Designing a minibinder against a GIY-YIG nuclease family protein

The target is a GIY-YIG nuclease family protein from an unclassified Leptolyngbya.

Target sequence: MEPCLPLNDFLTTKHLAGIYCIHNIKNQRKYVGKACQSIGARMQVHFGLMTKGEHHAKLMQADFCGYGEDAFCYEVLDTLPIRANDTLFEVMEYFWINSLNPEYNTIKNSLLKHRFKERLASVRSKRRSLQKEIETLTQRIQVCTEDITTANQEIEHLSRWLKKRQQIMQP

Starting binder sequence: DFDFFDRERDELFDEFMSAISRLSSSSSEEAARPAASAFRRLFYFLEENGSDDADDYLDLFLDLF

The two are predicted to dock like this:
């Protein structure tokens, strides 16, 4: 069991990047998010916004106001290297949202899945275009190589012919 | 002789599929952690080695749900 940290503990996770889950221990509702640099810094933003009544997650904001801050804690779901690709953070966030179905998240899993499928289609199209270009250039290189080989054979043949003509004319 | 890249990729993928099977049976945070870890290791390995296959595994991942 992973320890659940007070929502205002920004220091324990200050140097950790990854995927986190905020829990309401009174109703078991969850919020899943990511922090590419610092989970602690991200918690400071969440806590500040909820204290001001300004958080975008309206259900979580309402529960924060109703249950109080002591009803909330958070945990680290997955730690990721700070240098990790932004795509990895997005993919792991999607995984955890889909696996836990957190009530406080406002973006639906179908929209996240659609976004990733669009990115895959775009990248595959670019890859196919480049592969086609490589095939064309490779064929052109082969043609040039064959032409050079033919030219060298002609040069050698003519050189041998010229040598034979010189020998015949010399007594 | 086996390509080291192919063997390591297949082992990581097998770990992921095993973890997903257990997650399907349990639907819990405790079952989700091994699946997340396995997928992260697979994706990182593919990206670090410049593999064109990373997008195909991402598509498979998205279709599991």
């Amino acid at each position: 069991m992973e320890p659940c940290l007070p929502l205002n503990d920004f220091l324990t996770t200050k140097h950790l990047a990854g995927i986190y889950c905020i829990h309401n221990i009174k109703n078991q509702r969850k919020y899943v998010g990511k922090a590419c640099q610092s989970i602690g810094a991200r918690m400071q933003v969440h806590f500040g916004l909820m204290t001001k009544g300004e958080h975008h997650a309206k259900l979580m904001q309402a529960d924060f106001c109703g249950y109080g801050e002591d009803a909330f804690c958070y945990e680290v779901l997955d730690t990721l290297p700070i240098r990790a690709n932004d795509t990895l953070f997005e993919v792991m966030e999607y995984f955890w949202i889909n696996s836990l179905n957190p009530e406080y998240n406002t973006i639906k899993n179908s929209l996240l899945k659609h976004r990733f499928k669009e990115r895959l289609a775009s990248v595959r199209s670019k890859r196919r275009s480049l592969q086609k270009e490589i095939e064309t250039l490779t064929q052109r290189i082969q043609v040039c190589t064959e032409d050079i080989t033919t030219a060298n054979q002609e040069i050698e043949h003519l050189s041998r012919w010229l040598k034979k003509r010189q020998q015949i004319m010399q007594p | 002789d086996f390509d080291f890249f192919d063997r390591e990729r297949d082992e990581l993928f097998d770990e992921f599929m095993s973890a997903i099977s257990r997650l399907s049976s349990s639907s819990s945070e405790e079952a989700a952690r091994p699946a997340a870890s396995a997928f992260r290791r697979l994706f990182y390995f593919l990206e670090e080695n410049g593999s064109d296959d990373a997008d195909d595994y991402l598509d498979l991942f998205l279709d599991l749900f």

All structures and binding effects described here are computed, not measured.

The first variant of the binder is E47D+F61W. The starting design, our initial parent, cannot be placed reliably on the target, so Glu47 in helix 2 and Phe61 in helix 3 have no known partners. The model suggests that the pair lowers affinity. The variant cannot be placed either, leaving no contacts to explain why.

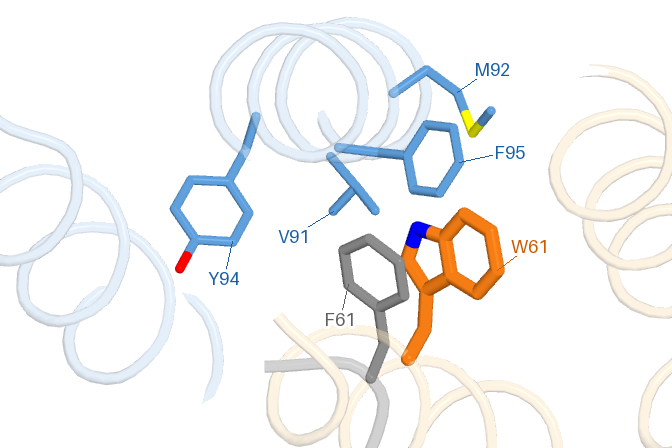
F61W near target Val91, Tyr94 and Phe95, with the old side chain gray, the new one orange and target residues blue. These views use one predicted model apiece and draw its polar contacts as dashes; a bond that most other predictions lack is treated as absent in the text.

A32V+R33K alters two neighbors in helix 2, both without assignable contacts. The prediction: a worse binder. Placement remains uncertain, so the cause is unclear, and the parent stays.

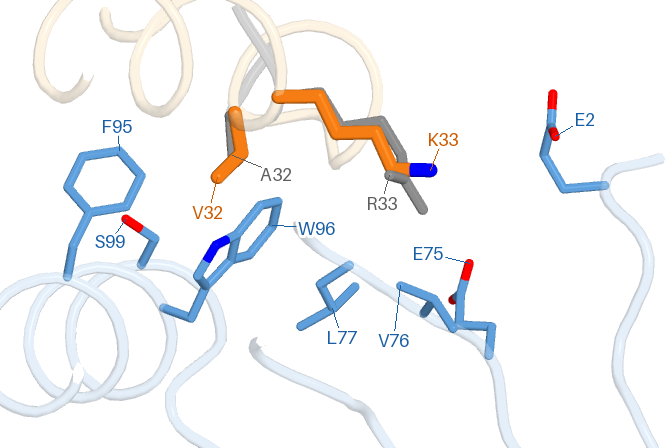
A32V and R33K near target Glu75, Phe95 and Trp96.

A36G+Y44H shrinks Ala36 and Tyr44 in helix 2, whose partners are likewise unknown. In the model, this variant looks like a better binder, and it becomes the parent. It has a defined position, with Gly36 grazing target Asp78, Met92 and Phe95, while His44 makes no lasting contact. Losing a methyl group may let the helix approach more closely, but neither mutation is tested alone.

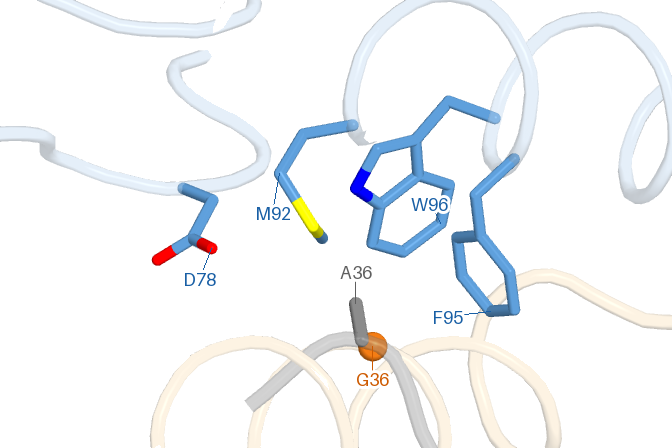
A36G near target Asp78, Met92 and Phe95.

F43Y+D59E changes Phe43 in helix 2, which rests on target Leu88, and Asp59 in helix 3, which forms salt bridges with target Lys117 and Arg124. The variant is predicted to engage the target about as strongly as the parent, and is not kept. Tyr43 only brushes target Thr87 and Leu88, while Glu59 retains the Arg124 bridge. Both mutations preserve the basic chemistry, which may explain the tie.

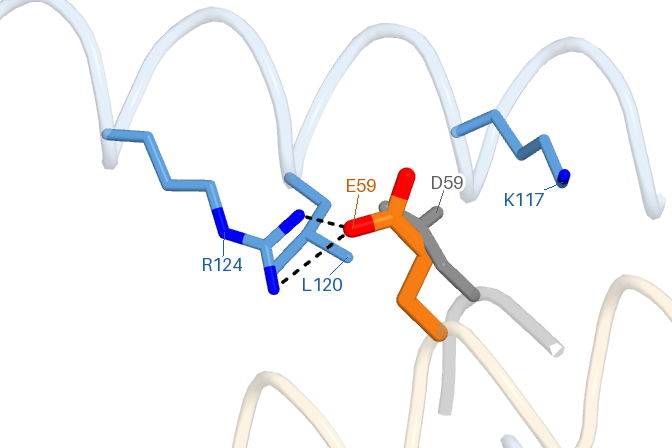
D59E near target Lys117, Leu120 and Arg124.

In A32Q+R40A, the original Ala32 sits against target Phe95 and Trp96, while Arg40 in helix 2 pairs with target Asp78 and lies along Leu80 and Met92. With these mutations, predicted binding weakens. Gln32 trades the aromatic rings for a hydrogen bond to target Ser99, and Ala40 keeps only Met92. The new bond may not repay the lost packing and salt bridge.

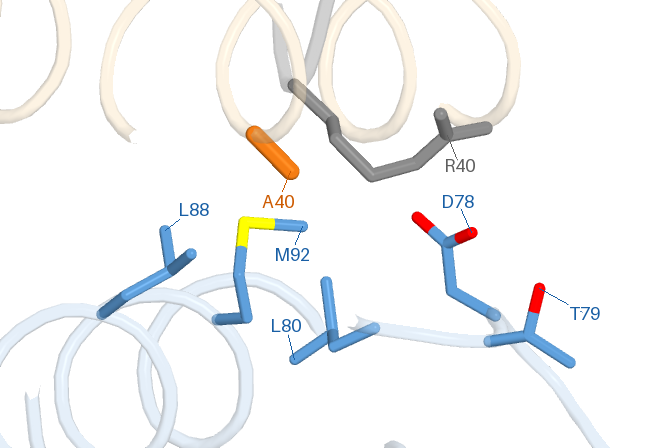
R40A near target Asp78, Leu80 and Met92.

E47Q+L62Q replaces Glu47, which just reaches target Asn85, and Leu62 in helix 3, which nestles against target Tyr94, Phe116 and Lys117. The model suggests that affinity ends up far lower. No reliable complex emerges, plausibly because a polar amide suits that largely nonpolar patch poorly.

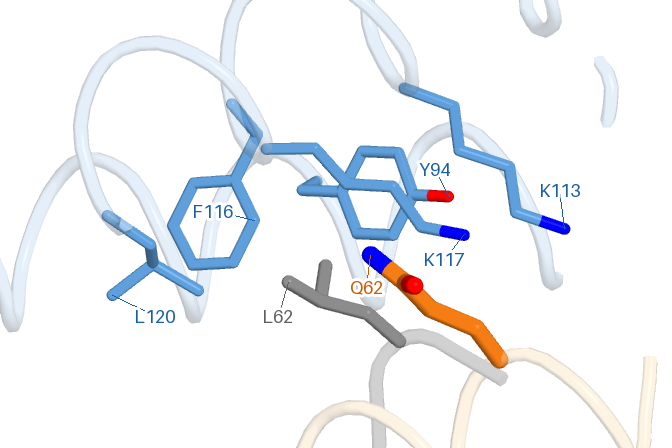
L62Q near target Tyr94, Phe116 and Lys117.

A35V+L62G changes the same leucine along with Ala35, a helix 2 contact for target Phe95. The computed result: a far worse binder, with no dependable placement. Glycine removes the leucine's packing surface, and both glycine and valine favor helices less than the residues they replace, so the fold may also suffer.

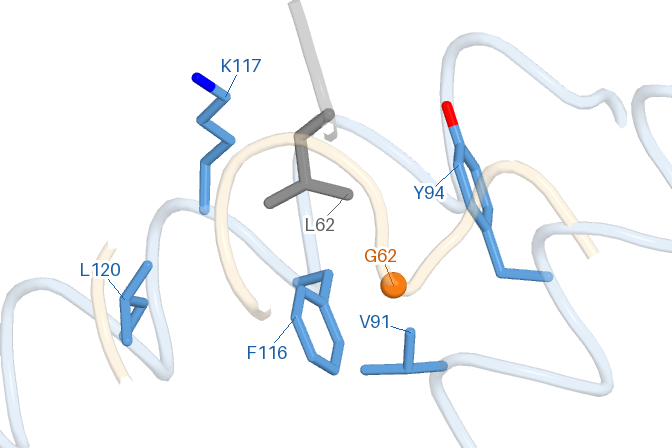
L62G overlaid on the parent's pose, near target Tyr94, Phe116 and Lys117.

E47H+L58S alters Glu47, beside target Asn85, and Leu58 in helix 3, which touches target Val91, Phe116 and Leu120. This variant looks like a much worse binder in the model, and its position becomes uncertain. Serine is probably too small and polar for that hydrophobic cluster, though His47 may contribute.

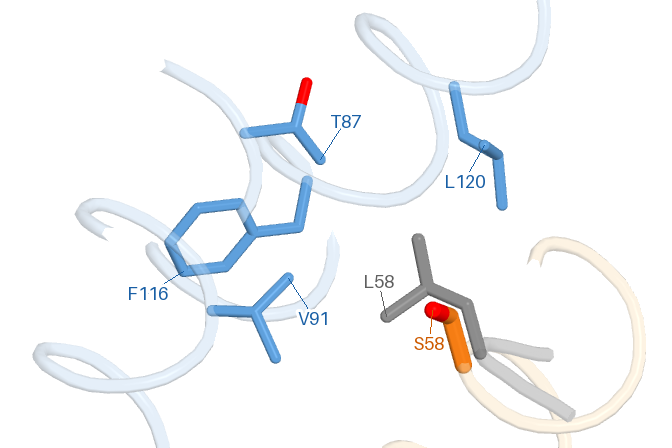
L58S near target Val91, Phe116 and Leu120.

L62W+F65R changes Leu62, in its niche by target Tyr94 and Phe116, and the terminal Phe65, which lies on target Tyr94, Phe95 and Asn98. The variant is expected to engage the target less strongly than the parent. Its contacts cannot be assigned, but tryptophan may crowd the niche, and arginine may substitute poorly for a ring among aromatics.

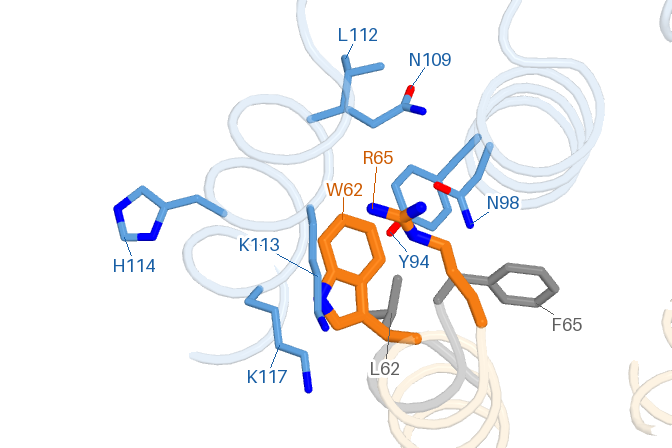
L62W and F65R overlaid on the parent's pose, near target Tyr94, Asn98 and Lys113.

L23F+F43Y enlarges Leu23 in helix 1, which touches target Phe95, and Phe43, which touches target Leu88. With this pair, predicted binding improves greatly, and the variant becomes the parent. Both new rings keep those partners. Elsewhere, binder Arg40 gains a hydrogen bond to the backbone of target Thr79, binder His44 reaches target Pro81, and binder Leu62 reaches target Val91, although a few other contacts go. The interface may settle into a better fit. The earlier tie involving F43Y hints that Phe23 matters, without proving it.

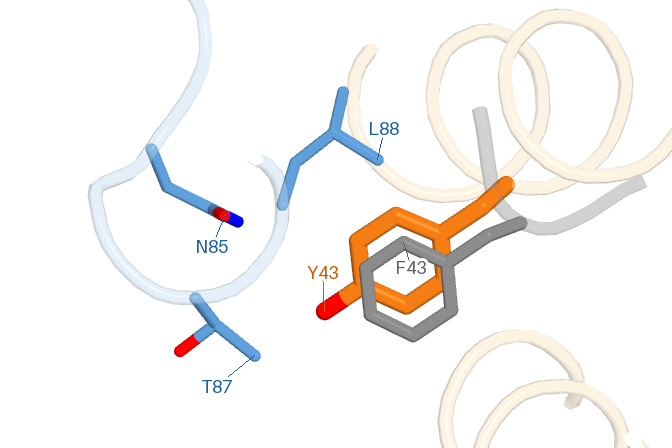
F43Y near target Asn85, Thr87 and Leu88.

E29R+D59E reverses the charge of Glu29 in helix 2, which leans on target Leu100, and lengthens Asp59, the partner of target Arg124. The model suggests that affinity falls sharply. Arg29 forms a salt bridge with target Glu75 and Glu59 keeps its own, but binder Phe23 leaves target Phe95 and binder Leu62 leaves target Val91. The new charge pair may pull the binder away from better packing.

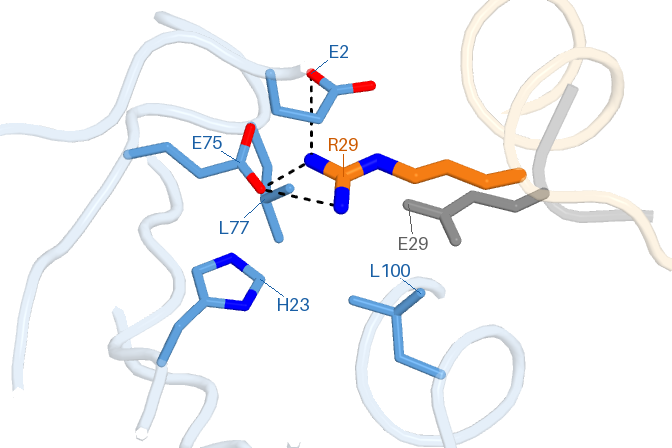
E29R near target Glu75, Leu77 and Leu100.

A32G+F39L trims Ala32, against target Phe95 and Trp96, and Phe39 in helix 2, against target Leu88, Val91 and Met92. The prediction: a much worse binder. No trustworthy binding position remains, perhaps because the smaller residues leave gaps over the target's hydrophobic helix.

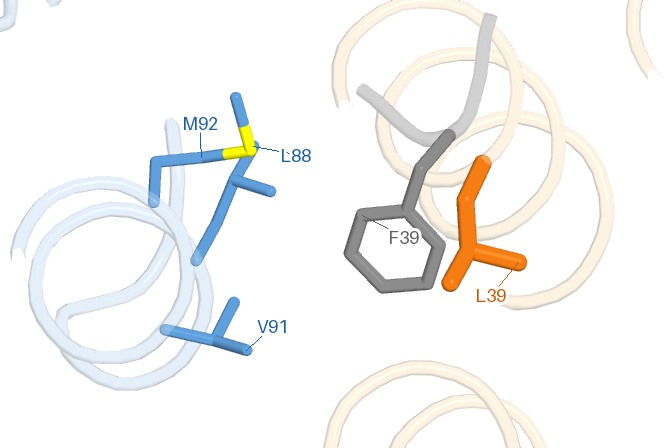
F39L overlaid on the parent's pose, near target Leu88, Val91 and Met92.

E47F+F61L replaces Glu47, now hydrogen bonded to target Asn85, and Phe61, which covers target Val91 and Phe95. The modelled variant looks like a far worse binder than the parent. Phe47 touches Asn85 without the bond, and Leu61 reaches only Phe95. Either loss could matter, as could the departure of binder Phe23 and Ala32 from target Phe95.

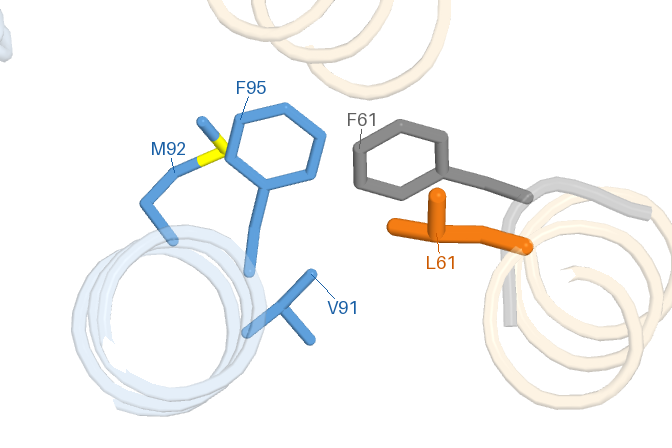
F61L near target Val91, Met92 and Phe95.

Y43I+F65V exchanges two rings for branched side chains: Tyr43 on target Leu88, and Phe65 on target Tyr94, Phe95 and Asn98. The variant is computed to engage the target far less strongly, and it has no settled position. The compact replacements probably cannot cover the same surface.

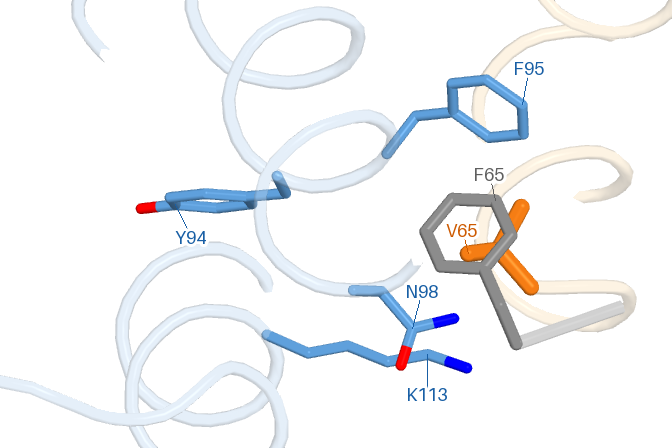
F65V near target Tyr94, Phe95 and Asn98.

E29K+Y43F changes Glu29, next to target Leu100, and removes the hydroxyl from Tyr43, next to target Leu88. With these mutations, predicted binding weakens greatly. Phe43 touches target Thr87 and Leu88, and Lys29 pairs with target Glu75, while binder Phe23 and Ala32 lose target Phe95. The resemblance to E29R suggests that a positive charge here displaces useful packing, though neither variant isolates it.

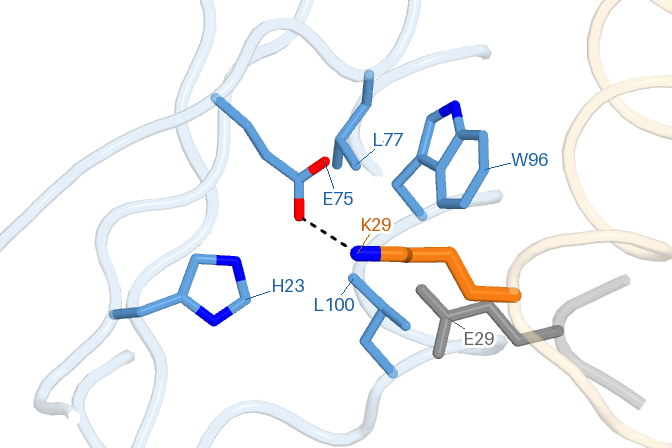
E29K near target Glu75, Trp96 and Leu100.

R40A+D52P changes Arg40, which bonds to target Asp78 and Thr79 and touches Leu80 and Met92, and Asp52 in helix 3, which has no stable partner on the target. The model suggests that affinity rises, and this variant becomes the parent. Ala40 fits against target Leu88 and Met92, binder Ser37 gains a backbone hydrogen bond with target Asp78, and binder His44 reaches target Ala84. Pro52 makes no consistent contact, but may steady the start of its helix. R40A also appeared in the weaker A32Q variant, so the accompanying mutation or the parent seems to matter.

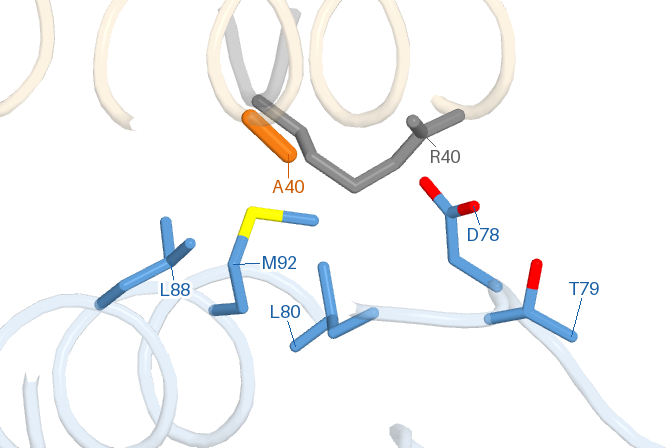
R40A near target Asp78, Leu88 and Met92.

Y43W+F65A enlarges Tyr43, over target Leu88, and shortens Phe65, over target Tyr94, Phe95 and Asn98. The computed result: a worse binder. Trp43 touches target Thr87 and Leu88, while Ala65 keeps target Phe95 and makes a backbone hydrogen bond with Asn98 but loses Tyr94. That lost aromatic packing is one likely cost, and binder Phe39 also leaves target Leu88.

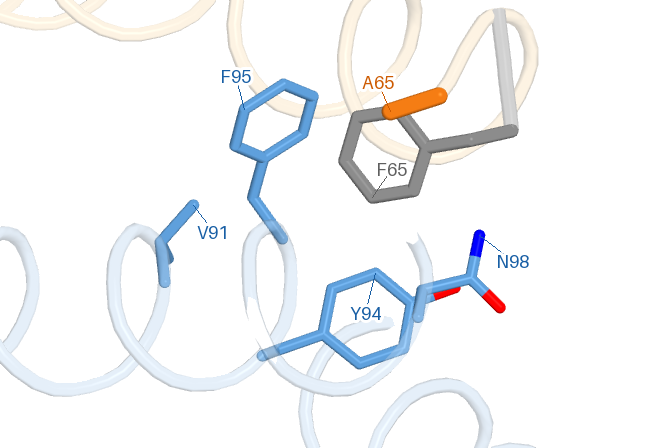
F65A near target Tyr94, Phe95 and Asn98.

A32Q+D59E lengthens Ala32, tucked against target Phe95 and Trp96, and Asp59, paired with target Arg124. In the model, this variant looks like a much worse binder. Glu59 preserves the salt bridge, while Gln32 again bonds to target Ser99 and loses Trp96, and binder Arg33 loses its bridge to target Glu75. Both A32Q variants fare poorly, suggesting that glutamine is too bulky here.

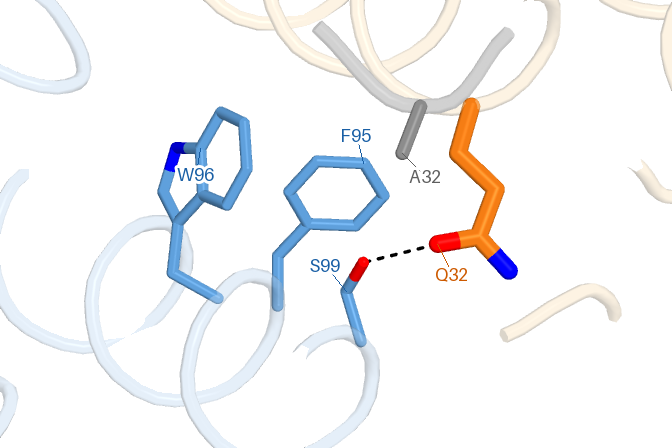
A32Q near target Phe95, Trp96 and Ser99.

Y43L+D55P replaces Tyr43, on target Leu88, and Asp55 in helix 3, which forms salt bridges with target Arg124 and Arg127. The variant is predicted to engage the target far less strongly, and cannot be placed reliably. Proline removes the charge and may distort the helix, while losing the ring at position 43 may add to the cost.

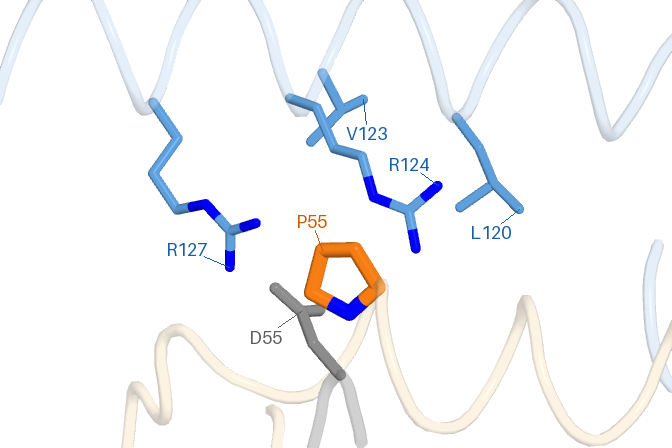
D55P near target Leu120, Arg124 and Arg127.

The best design overall carries L23F+A36G+R40A+F43Y+Y44H+D52P and is predicted to bind far better than the start, with a confidently modelled interface.

Final binder sequence: DFDFFDRERDELFDEFMSAISRFSSSSSEEAARPAGSAFARLYHFLEENGSPDADDYLDLFLDLF

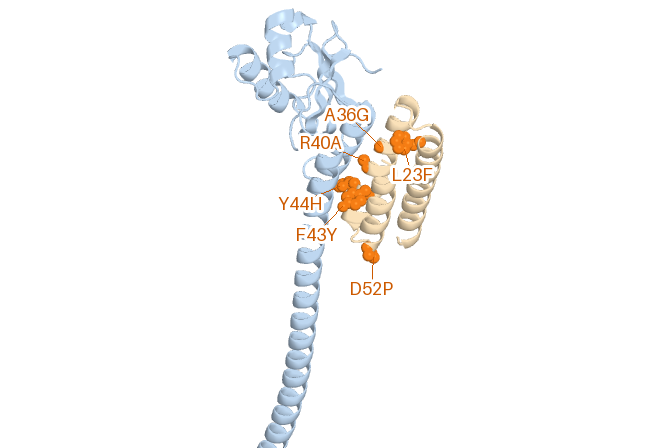
The final complex, with the target pale blue, the binder pale orange and side chains that differ from the start as orange spheres.

The predictions favor a binder that covers the target's hydrophobic helical surface, from Leu88 to Trp96, together with Phe116 and Leu120. On the binder, that means aromatic rings at positions 23, 39, 43, 61 and 65, leucines at 58 and 62, and small residues along helix 2, namely Ala32, Gly36 and Ala40. Because mutations come in pairs, each individual preference is an inference.

Around this core, the favored design sets binder Asp55 and Asp59 against target Arg124, with Asp55 also reaching Arg127. Binder Arg33 pairs with target Glu75, binder Glu47 bonds to target Asn85, and binder His44 rests on target Pro81 and Ala84.

The predictions argue against a positive charge at binder position 29, glutamine or glycine at 32, polar or very differently sized replacements for the two leucines, and removal of the interface rings. Proline is accommodated at 52 but appears unsuitable at 55. A new salt bridge or hydrogen bond is expected to be a poor trade when it disturbs the hydrophobic packing.